A tryptophan on the first helix of the target, a PadR-family transcription regulator N-terminal domain protein from the Terrabacteria group, lay among the leucines and methionines of the site faced by a 66-residue helical minibinder. The structures and binding outcomes described here were all predicted by a model, and none was measured.

Target sequence: MIRLLVLWLLDNEPMSGYDIKQMLQTMDAKRWGGVLIGSIYYALKKLEKNGYICVTDMEQAQYRPRVTYSITQKGKKYLRTLIYDSLTEFSLSYPSSLYAGISLCDKLTSDEVYTALESQLKRLDIEYESVMKGWKEKCEAMNNDVAPMVKLVFDNMFAIIRQQQDFIKKVLKCLET

Starting binder: SGLFFFLFFSFEKFKEIMANLAENEFKLKKLKKKGDDDDDEIIDDLEDEISFAKKLKRFFKKFMKK

Folding the sequences together gives this model.
């Protein structure tokens, strides 16, 4: 993920390591599984070693040097392969830990099971609200003229959350006696 | 490519960075006028932050406005 993001940024324009780090932080690491910002300079060094990026400017500031990176033609070709790979990677993930817990929950008291599954529902409500806030912010910024592809991605996130909520509610109903 | 930027972009962080821009420019001007070598790292930090904020604003205009 970090290589894709760095190469895409540099395909738009040359940037310093500081700019790349700050741009990645601005692109909401929370939503995308947390980019390890402490590893950004290692990623830049590796991309440079492999010839995907290069230093095109070096400037001495008051306290430290500033290094500007640019994408190479080899880097542009590599970026296209990373994009293609992101589309072909099988990324479906089942909540297997939840399935295990449900299948073994007769080893717990009814109160323990109910408390745990209600906690899951509360966390899913919080996640739904977080995604909804992000959606509303994008709608407001674009006067409700949001690209259909963005809407499709958000609708998919809402559907995933709702399906998980519905599943847990059905499990709770099934456990009633 | 604008879809990629728009999808991942945090408007909350953008607003925060823009809100600090004018204050940071004022702070930088004051520290440079003072000329204290002990402030060299702070000056570089402010210059980097200001330069980034202006770059981010340019990206926002490029990818978020028609």
């Amino acid at each position: 993920m970090i290589r894709l993001l760095v190469l895409w940024l540099l395909d738009n324009e040359p940037m310093s390591g500081y700019d790349i780090k700050q741009m990645l932080q601005t692109m909401d690491a929370k939503r995308w599984g947390g980019v390890l910002i402490g590893s950004i300079y290692y990623a830049l060094k590796k991309l440079e070693k492999n010839g995907y990026i290069c230093v095109t400017d070096m400037e001495q500031a008051q306290y430290r040097p500033r290094v500007t990176y640019s994408i190479t033609q080899k880097g542009k070709k590599y970026l296209r392969t990373l994009i293609y790979d992101s589309l072909t990677e099988f990324s479906l993930s089942y909540p297997s830990s939840l399935y295990a817990g449900i299948s073994l929950c007769d080893k717990l008291t009814s109160d323990e099971v109910y408390t745990a599954l209600e906690s899951q529902l509360k966390r899913l409500d919080i996640e739904y609200e977080s995604v909804m806030k992000g959606w509303k912010e994008k709608c407001e910024a674009m006067n409700n003229d949001v690209a259909p592809m963005v809407k499709l991605v958000f609708d998919n996130m809402f559907a995933i959350i709702r399906q998980q909520q519905d599943f847990i509610k059905k499990v709770l109903k099934c456990l009633e006696t | 490519s604008g879809l990629f930027f728009f999808l991942f972009f945090s408007f909350e962080k953008f607003k925060e960075i823009m809100a600090n821009l004018a204050e940071n420019e004022f702070k930088l001007k004051k520290l440079k006028k003072k000329g204290d070598d002990d402030d060299d790292e702070i000056i570089d930090d402010l210059e980097d932050e200001i330069s980034f904020a202006k770059k981010l604003k340019r990206f926002f205009k490029k990818f978020m406005k028609k």

The binder's first helix lay against target Trp8, Trp32 and Val150, its second passed Glu137, and its third ran from the Gln62 loop back to Trp8. Each candidate was built on the best design so far, the baseline, and compared with it. Changes and positions refer to the binder, while three-letter names refer to the target unless marked otherwise.

K15R+S51R improved predicted binding and became the baseline. Neither original side chain had held a steady contact. The arginine at 15, in the second helix, formed a salt bridge with Glu137, while the one at 51, in the third, packed against Arg66 despite their like charges. The new bridge was the more obvious benefit, but the changes were never separated.

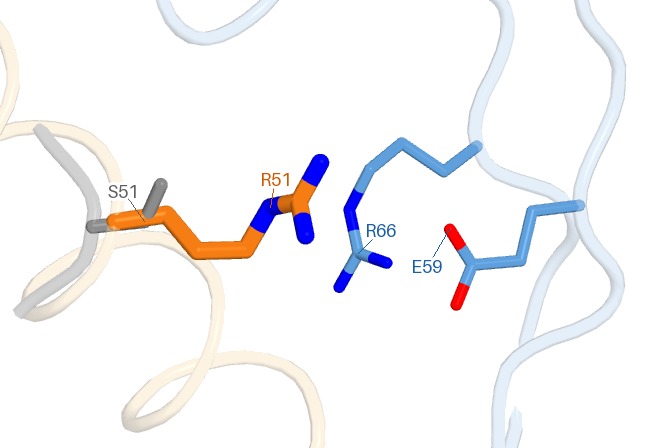
S51R near target Glu59 and Arg66, with the old side chain gray, the new one orange and target residues blue. Only one of the repeated predictions is pictured each time, with dashes for its possible hydrogen bonds; the text counts only contacts that most of the models share.

F5Y+R58A was predicted to be harmful and was dropped. The tyrosine kept Trp8, reached Met23 and Met27, and hydrogen-bonded to Thr26, but alanine at 58 gave up a salt bridge to Glu13. That loss, with some packing lost elsewhere, may have outweighed the gains.

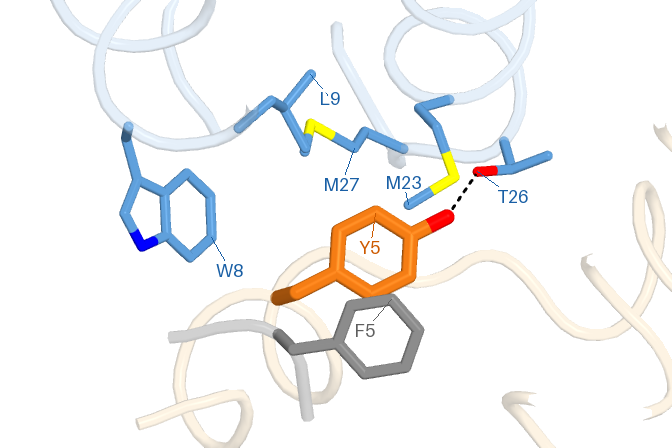
F5Y beside target Trp8, Leu9, Met23, Thr26 and Met27.

With L7T+E12D, predicted binding was essentially unchanged, so the baseline stayed. Threonine only grazed Val150, Val153 and Phe154, where leucine had packed, and aspartate preserved the salt bridge to Lys133. The contacts did not explain why losing hydrophobic packing cost so little.

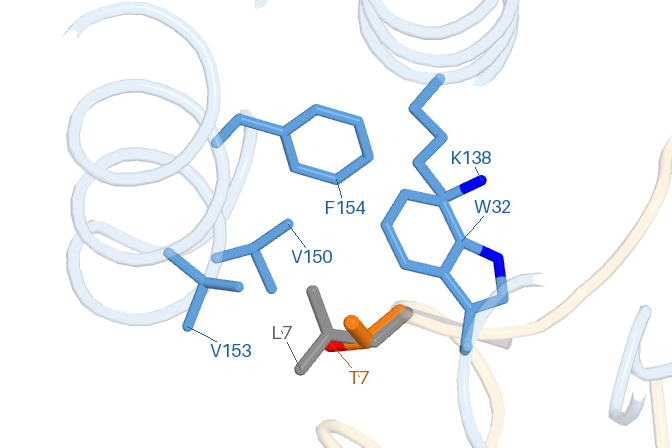
L7T beside target Trp32, Lys138, Val150, Val153 and Phe154.

F4L+F6Q+K55L was predicted to boost binding and was carried forward. Leucine at 4 kept the contacts with Leu5 and Trp8, while glutamine at 6 shed the ring's packing but retained the backbone hydrogen bond to Lys138. Leucine at 55 traded a Glu13 salt bridge for packing across Glu13, Met15, Asp19 and Met23. A nonpolar side chain plausibly suited those methionines, though the credit belonged to the set.

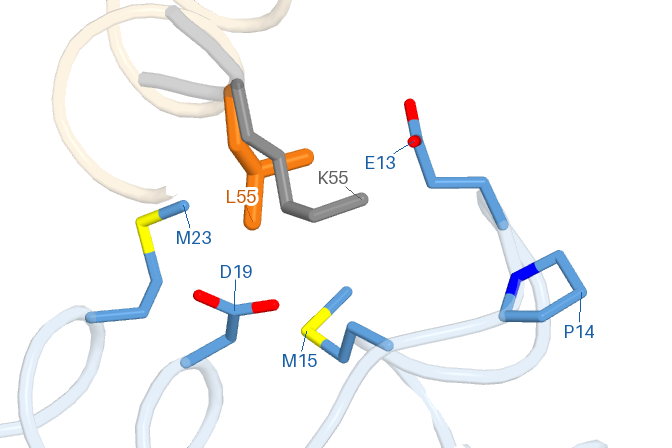
K55L with target Glu13, Pro14, Met15, Asp19 and Met23.

The model found F9L+S10N+F11M+E12D more likely to bind, making it the new baseline. In the loop after the first helix, position 9 kept its backbone bond to Lys138. Asparagine at 10, where serine had scarcely reached Thr26, made a backbone bond to it and a hydrogen bond to Asp28. Methionine at 11 still covered Glu137 and Ala141, aspartate at 12 paired with Lys133, and binder Lys13 gained a bridge to Asp28. This richer polar network may have anchored the turn.

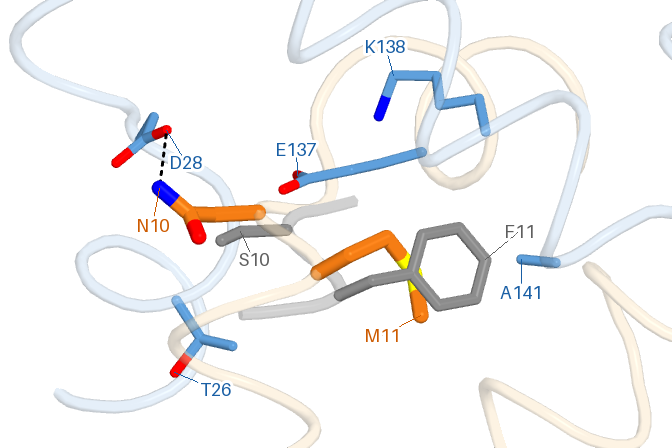
F11M and S10N near target Thr26, Asp28, Glu137, Lys138 and Ala141.

Q6W+F8H+R58K+F63Y reduced predicted binding and was set aside. Tryptophan lost the glutamine's hydrogen bonds to Lys138 and the Ala147 backbone, and the more polar histidine at 8 no longer reached Met1. Lysine kept the Glu13 bridge, and tyrosine hydrogen-bonded to Asn12. Position 7 also lost its Lys138 bond, suggesting a less well seated first helix.

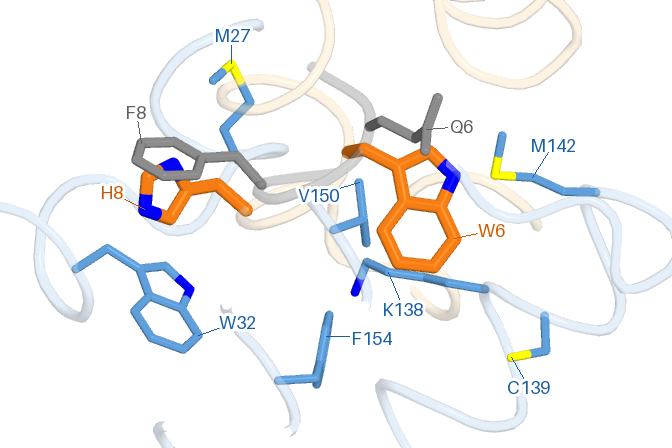
F8H and Q6W among target Met27, Trp32, Lys138, Met142, Val150 and Phe154.

D38K+D40Y was predicted to be harmless but earned no place in the baseline. At this end of the third helix, position 38 stayed clear of the target, and tyrosine at 40 simply replaced aspartate against Gln62.

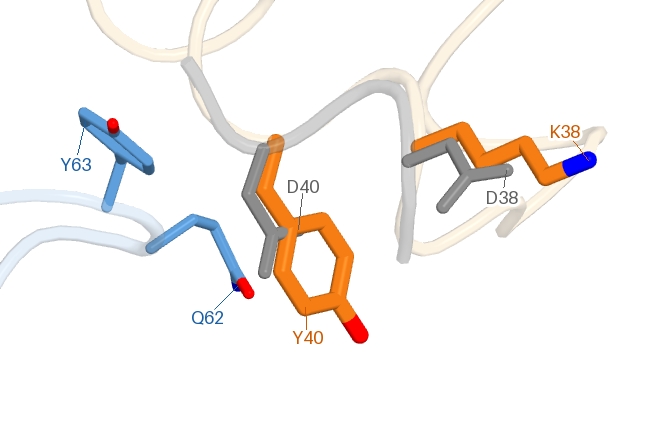
D40Y and D38K near target Gln62 and Tyr63.

L4V+R15H+F59L was predicted to diminish binding and was not kept. Valine lost Leu5, and histidine lost what had become a faint contact with Glu137 and Glu140. Phenylalanine at 59 had spanned Trp8, Leu9, Asn12, Met15 and Met23, whereas leucine reached only Met23, probably underfilling the patch.

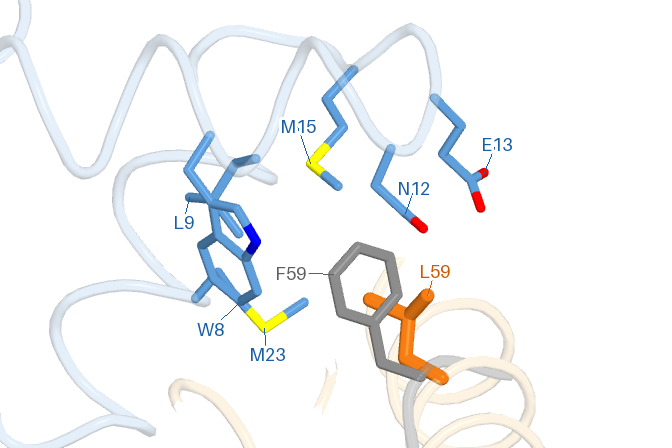
F59L facing target Trp8, Leu9, Asn12, Glu13, Met15 and Met23.

F8Y+L9F+F52L was much less likely to bind, by the model, and was discarded. Tyrosine at 8 exchanged Met1 for Leu5 and Gly33, and leucine at 52 lost Tyr18 and Asp19. Position 9 kept its backbone bond, but neighboring binder Asn10 let go of Asp28, so the added bulk may have disturbed the loop.

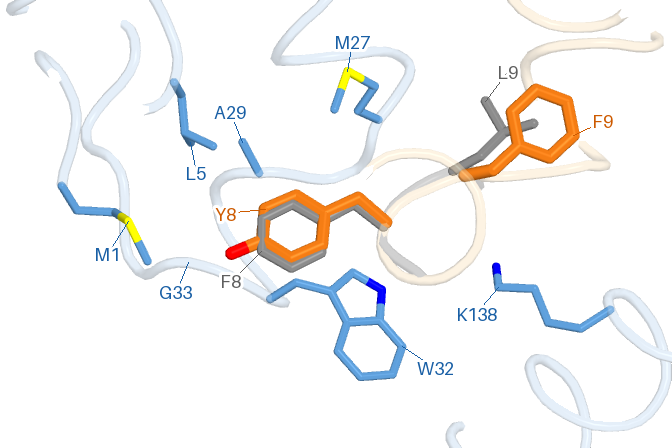
F8Y and L9F near target Met1, Leu5, Met27, Trp32, Gly33 and Lys138.

F26R+D40Y+K65G was predicted to be tolerated, without displacing the baseline. Positions 26 and 65 had no steady target contact before or after, and tyrosine at 40 again rested on Gln62.

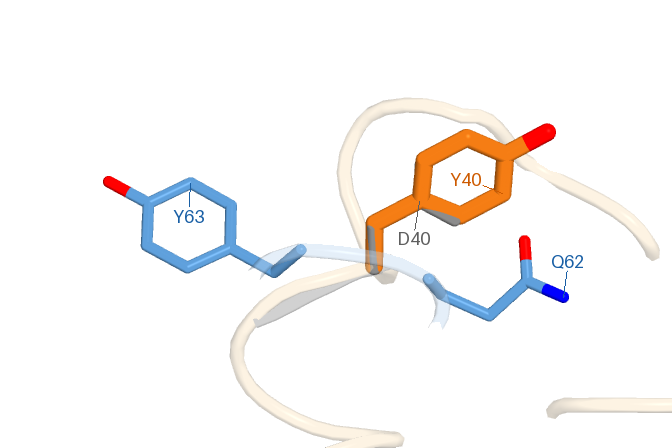
D40Y beside target Gln62 and Tyr63.

Predicted binding fell sharply with M11V+F14L+L56E, which was rejected. Valine kept the methionine's partners and added Lys138, while position 14 lost a marginal touch on Thr26. Glutamate at 56 hydrogen-bonded to Thr26 but abandoned Met23, a likely cost of bringing charge to a nonpolar patch. Binder Asn10 and Lys13 also lost their bonds to Asp28.

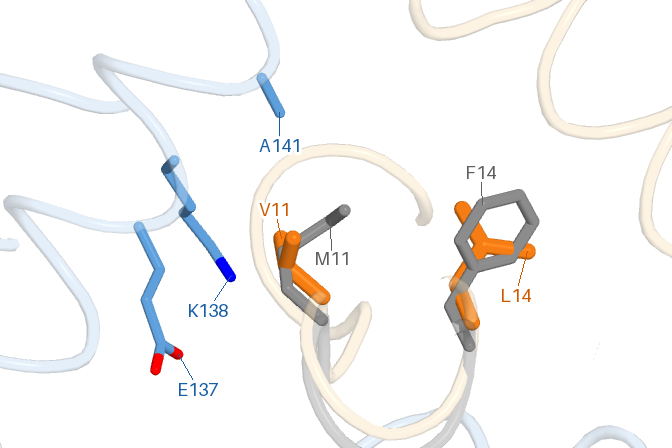
M11V and F14L, with target Glu137, Lys138 and Ala141.

L7I+D12E left predicted binding about the same, and the baseline stood. Isoleucine kept Trp32, Val150, Val153 and the Lys138 backbone bond, though not Phe154. Glutamate loosened the Lys133 pairing but also eased away from like-charged Glu137, perhaps an even trade.

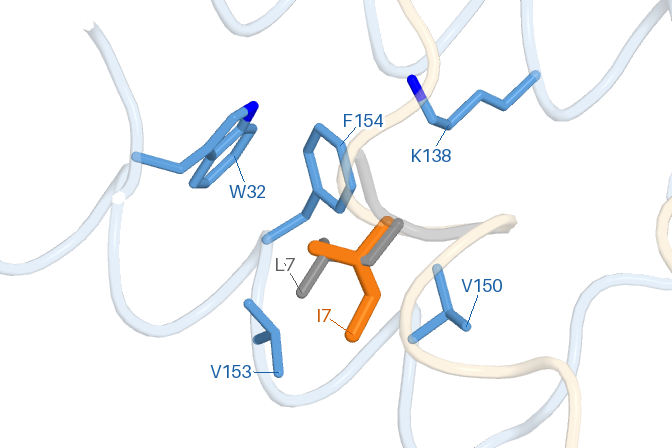
L7I among target Trp32, Lys138, Val150, Val153 and Phe154.

L9Y+D12M+L56V+F63Y was predicted to be severely damaging and went no further. Tyrosine at 9 gained Met23, Thr26 and Met27, but binder Asn10 lost its bonds to Thr26 and Asp28, again suggesting that a ring unsettled the loop. Methionine at 12 could not bridge to Lys133, valine at 56 fell short of Thr26, and tyrosine at 63 lost Trp8.

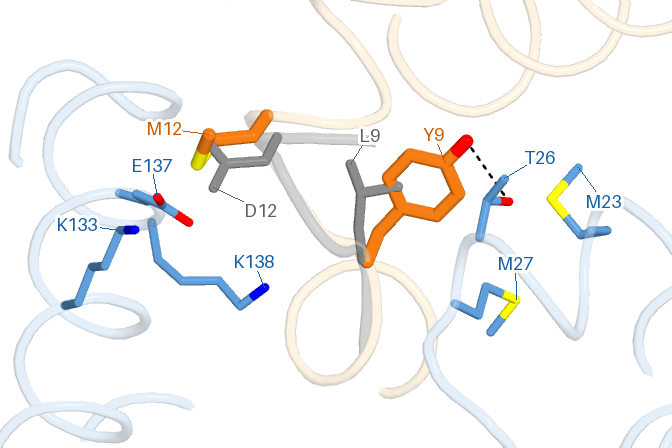
L9Y and D12M near target Met23, Thr26, Met27, Lys133, Glu137 and Lys138.

L4I+D44M+F63S was predicted to be harmful and was not adopted. Aspartate at 44 had hydrogen-bonded to the backbone of Gln62, Tyr63 and Arg64, a loop against which methionine could only pack. Isoleucine at 4 lost Leu5, as valine had, and serine at 63 lost both Trp8 and Asn12. Any of these could have contributed.

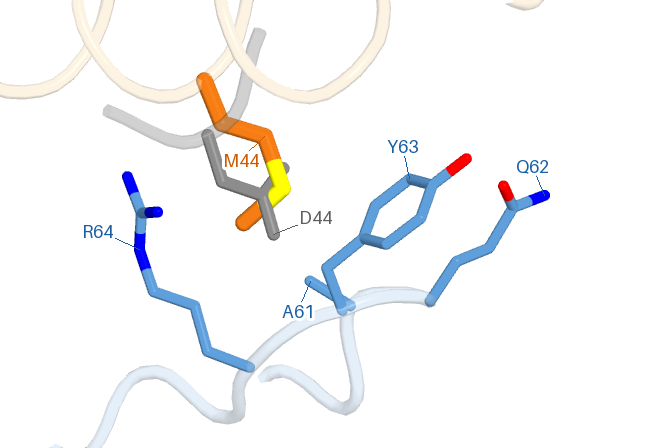
D44M against target Ala61, Gln62, Tyr63 and Arg64.

For L7I+F59M+M64F, predicted binding was effectively unchanged, and the baseline was retained. Isoleucine held Val150 and Val153 but lost Trp32 and Phe154. Methionine at 59 reached less than phenylalanine, though unlike leucine it kept Trp8. The ring at 64 added Lys138 and Ala141 to the Met142 contact, possibly compensating.

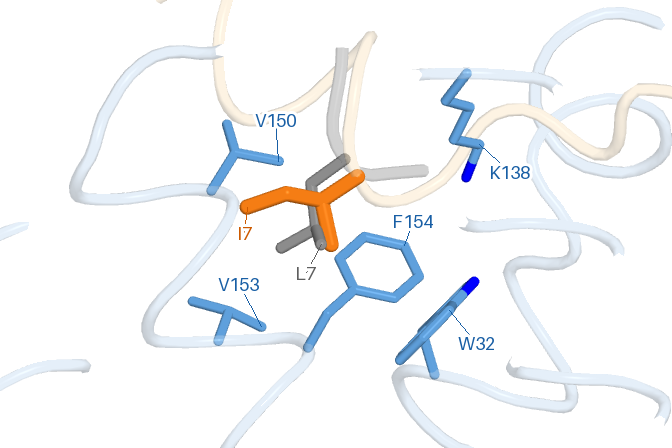
L7I with target Trp32, Lys138, Val150, Val153 and Phe154.

L7V+E47R+F52W made binding less likely in the model and was dropped. Valine lost Trp32 and Phe154, although similar losses at 7 had been tolerated, and position 47 remained peripheral. Tryptophan at 52 exchanged Asp19 for Thr26 while position 59 lost Trp8, so the larger ring may have nudged the third helix.

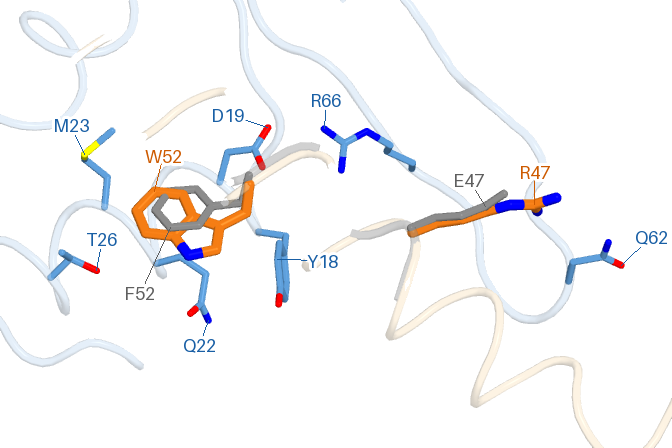
F52W and E47R near target Tyr18, Asp19, Gln22, Met23, Thr26, Gln62 and Arg66.

K13Y+E41Y+E49D was predicted to diminish binding and was left behind. Tyrosine at 13 still packed on Thr26 but lost the lysine's Asp28 salt bridge and its hydrogen bond to the Gln25 backbone. That seemed the likeliest cost, since position 41 kept Tyr63 and aspartate at 49 gained a hydrogen bond to Tyr18.

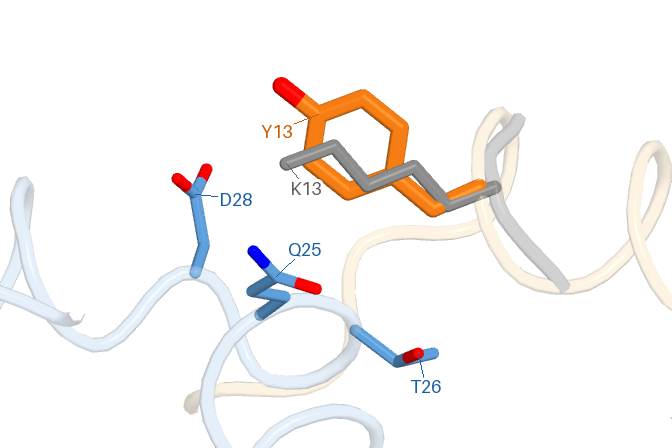
K13Y beside target Gln25, Thr26 and Asp28.

L9Q+D40L+R51M greatly reduced predicted binding and was rejected. Leucine at 40 added Tyr63, and methionine at 51 stayed on Arg66 without the charge repulsion. However, the binder shifted on the target: position 9 lost its Lys138 bond, and binder Phe5 left Trp8 and Met27 for Val153 and Phe154. A polar glutamine may have been unable to hold the loop as leucine had.

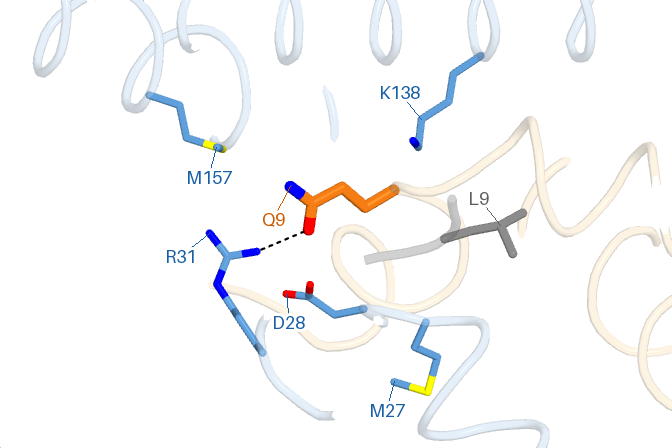
L9Q near target Met27, Asp28, Arg31, Lys138 and Met157, with the old binder laid onto the new pose.

The best design therefore combined K15R+S51R, F4L+F6Q+K55L and F9L+S10N+F11M+E12D. Its predicted binding was greatly improved over the start, and its interface was modelled with confidence.

Final binder: SGLLFQLFLNMDKFREIMANLAENEFKLKKLKKKGDDDDDEIIDDLEDEIRFAKLLKRFFKKFMKK

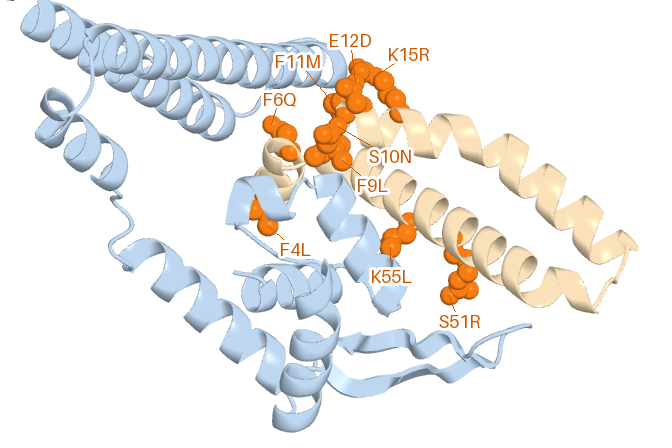
The whole final complex, with the target pale blue, the binder pale orange and side chains that differ from the start as orange spheres.

The predictions favored two nonpolar faces held by polar anchors, though changes came in groups and individual preferences remained inferences. On the binder's first helix, they favored leucine at 4 and phenylalanines at 5 and 8 against Leu5, Trp8, Met27 and Trp32, with glutamine at 6 and leucine or isoleucine at 7. On the third, they favored phenylalanines at 52, 59 and 63 and leucines at 55 and 56, covering the surface around Met23 and Trp8.

The preferred anchors were backbone bonds to Lys138, asparagine at 10 and lysine at 13 toward Asp28, an acid at 12 for Lys133, aspartates at 44 and 48 for the Gln62 loop and its neighboring arginines, and arginine at 58 for Glu13. Positions 26, 38, 40 and 65 were permissive. The predictions argued most strongly against candidates that replaced leucine at 9 with a ring or an amide, or put a charged or shorter side chain at 56.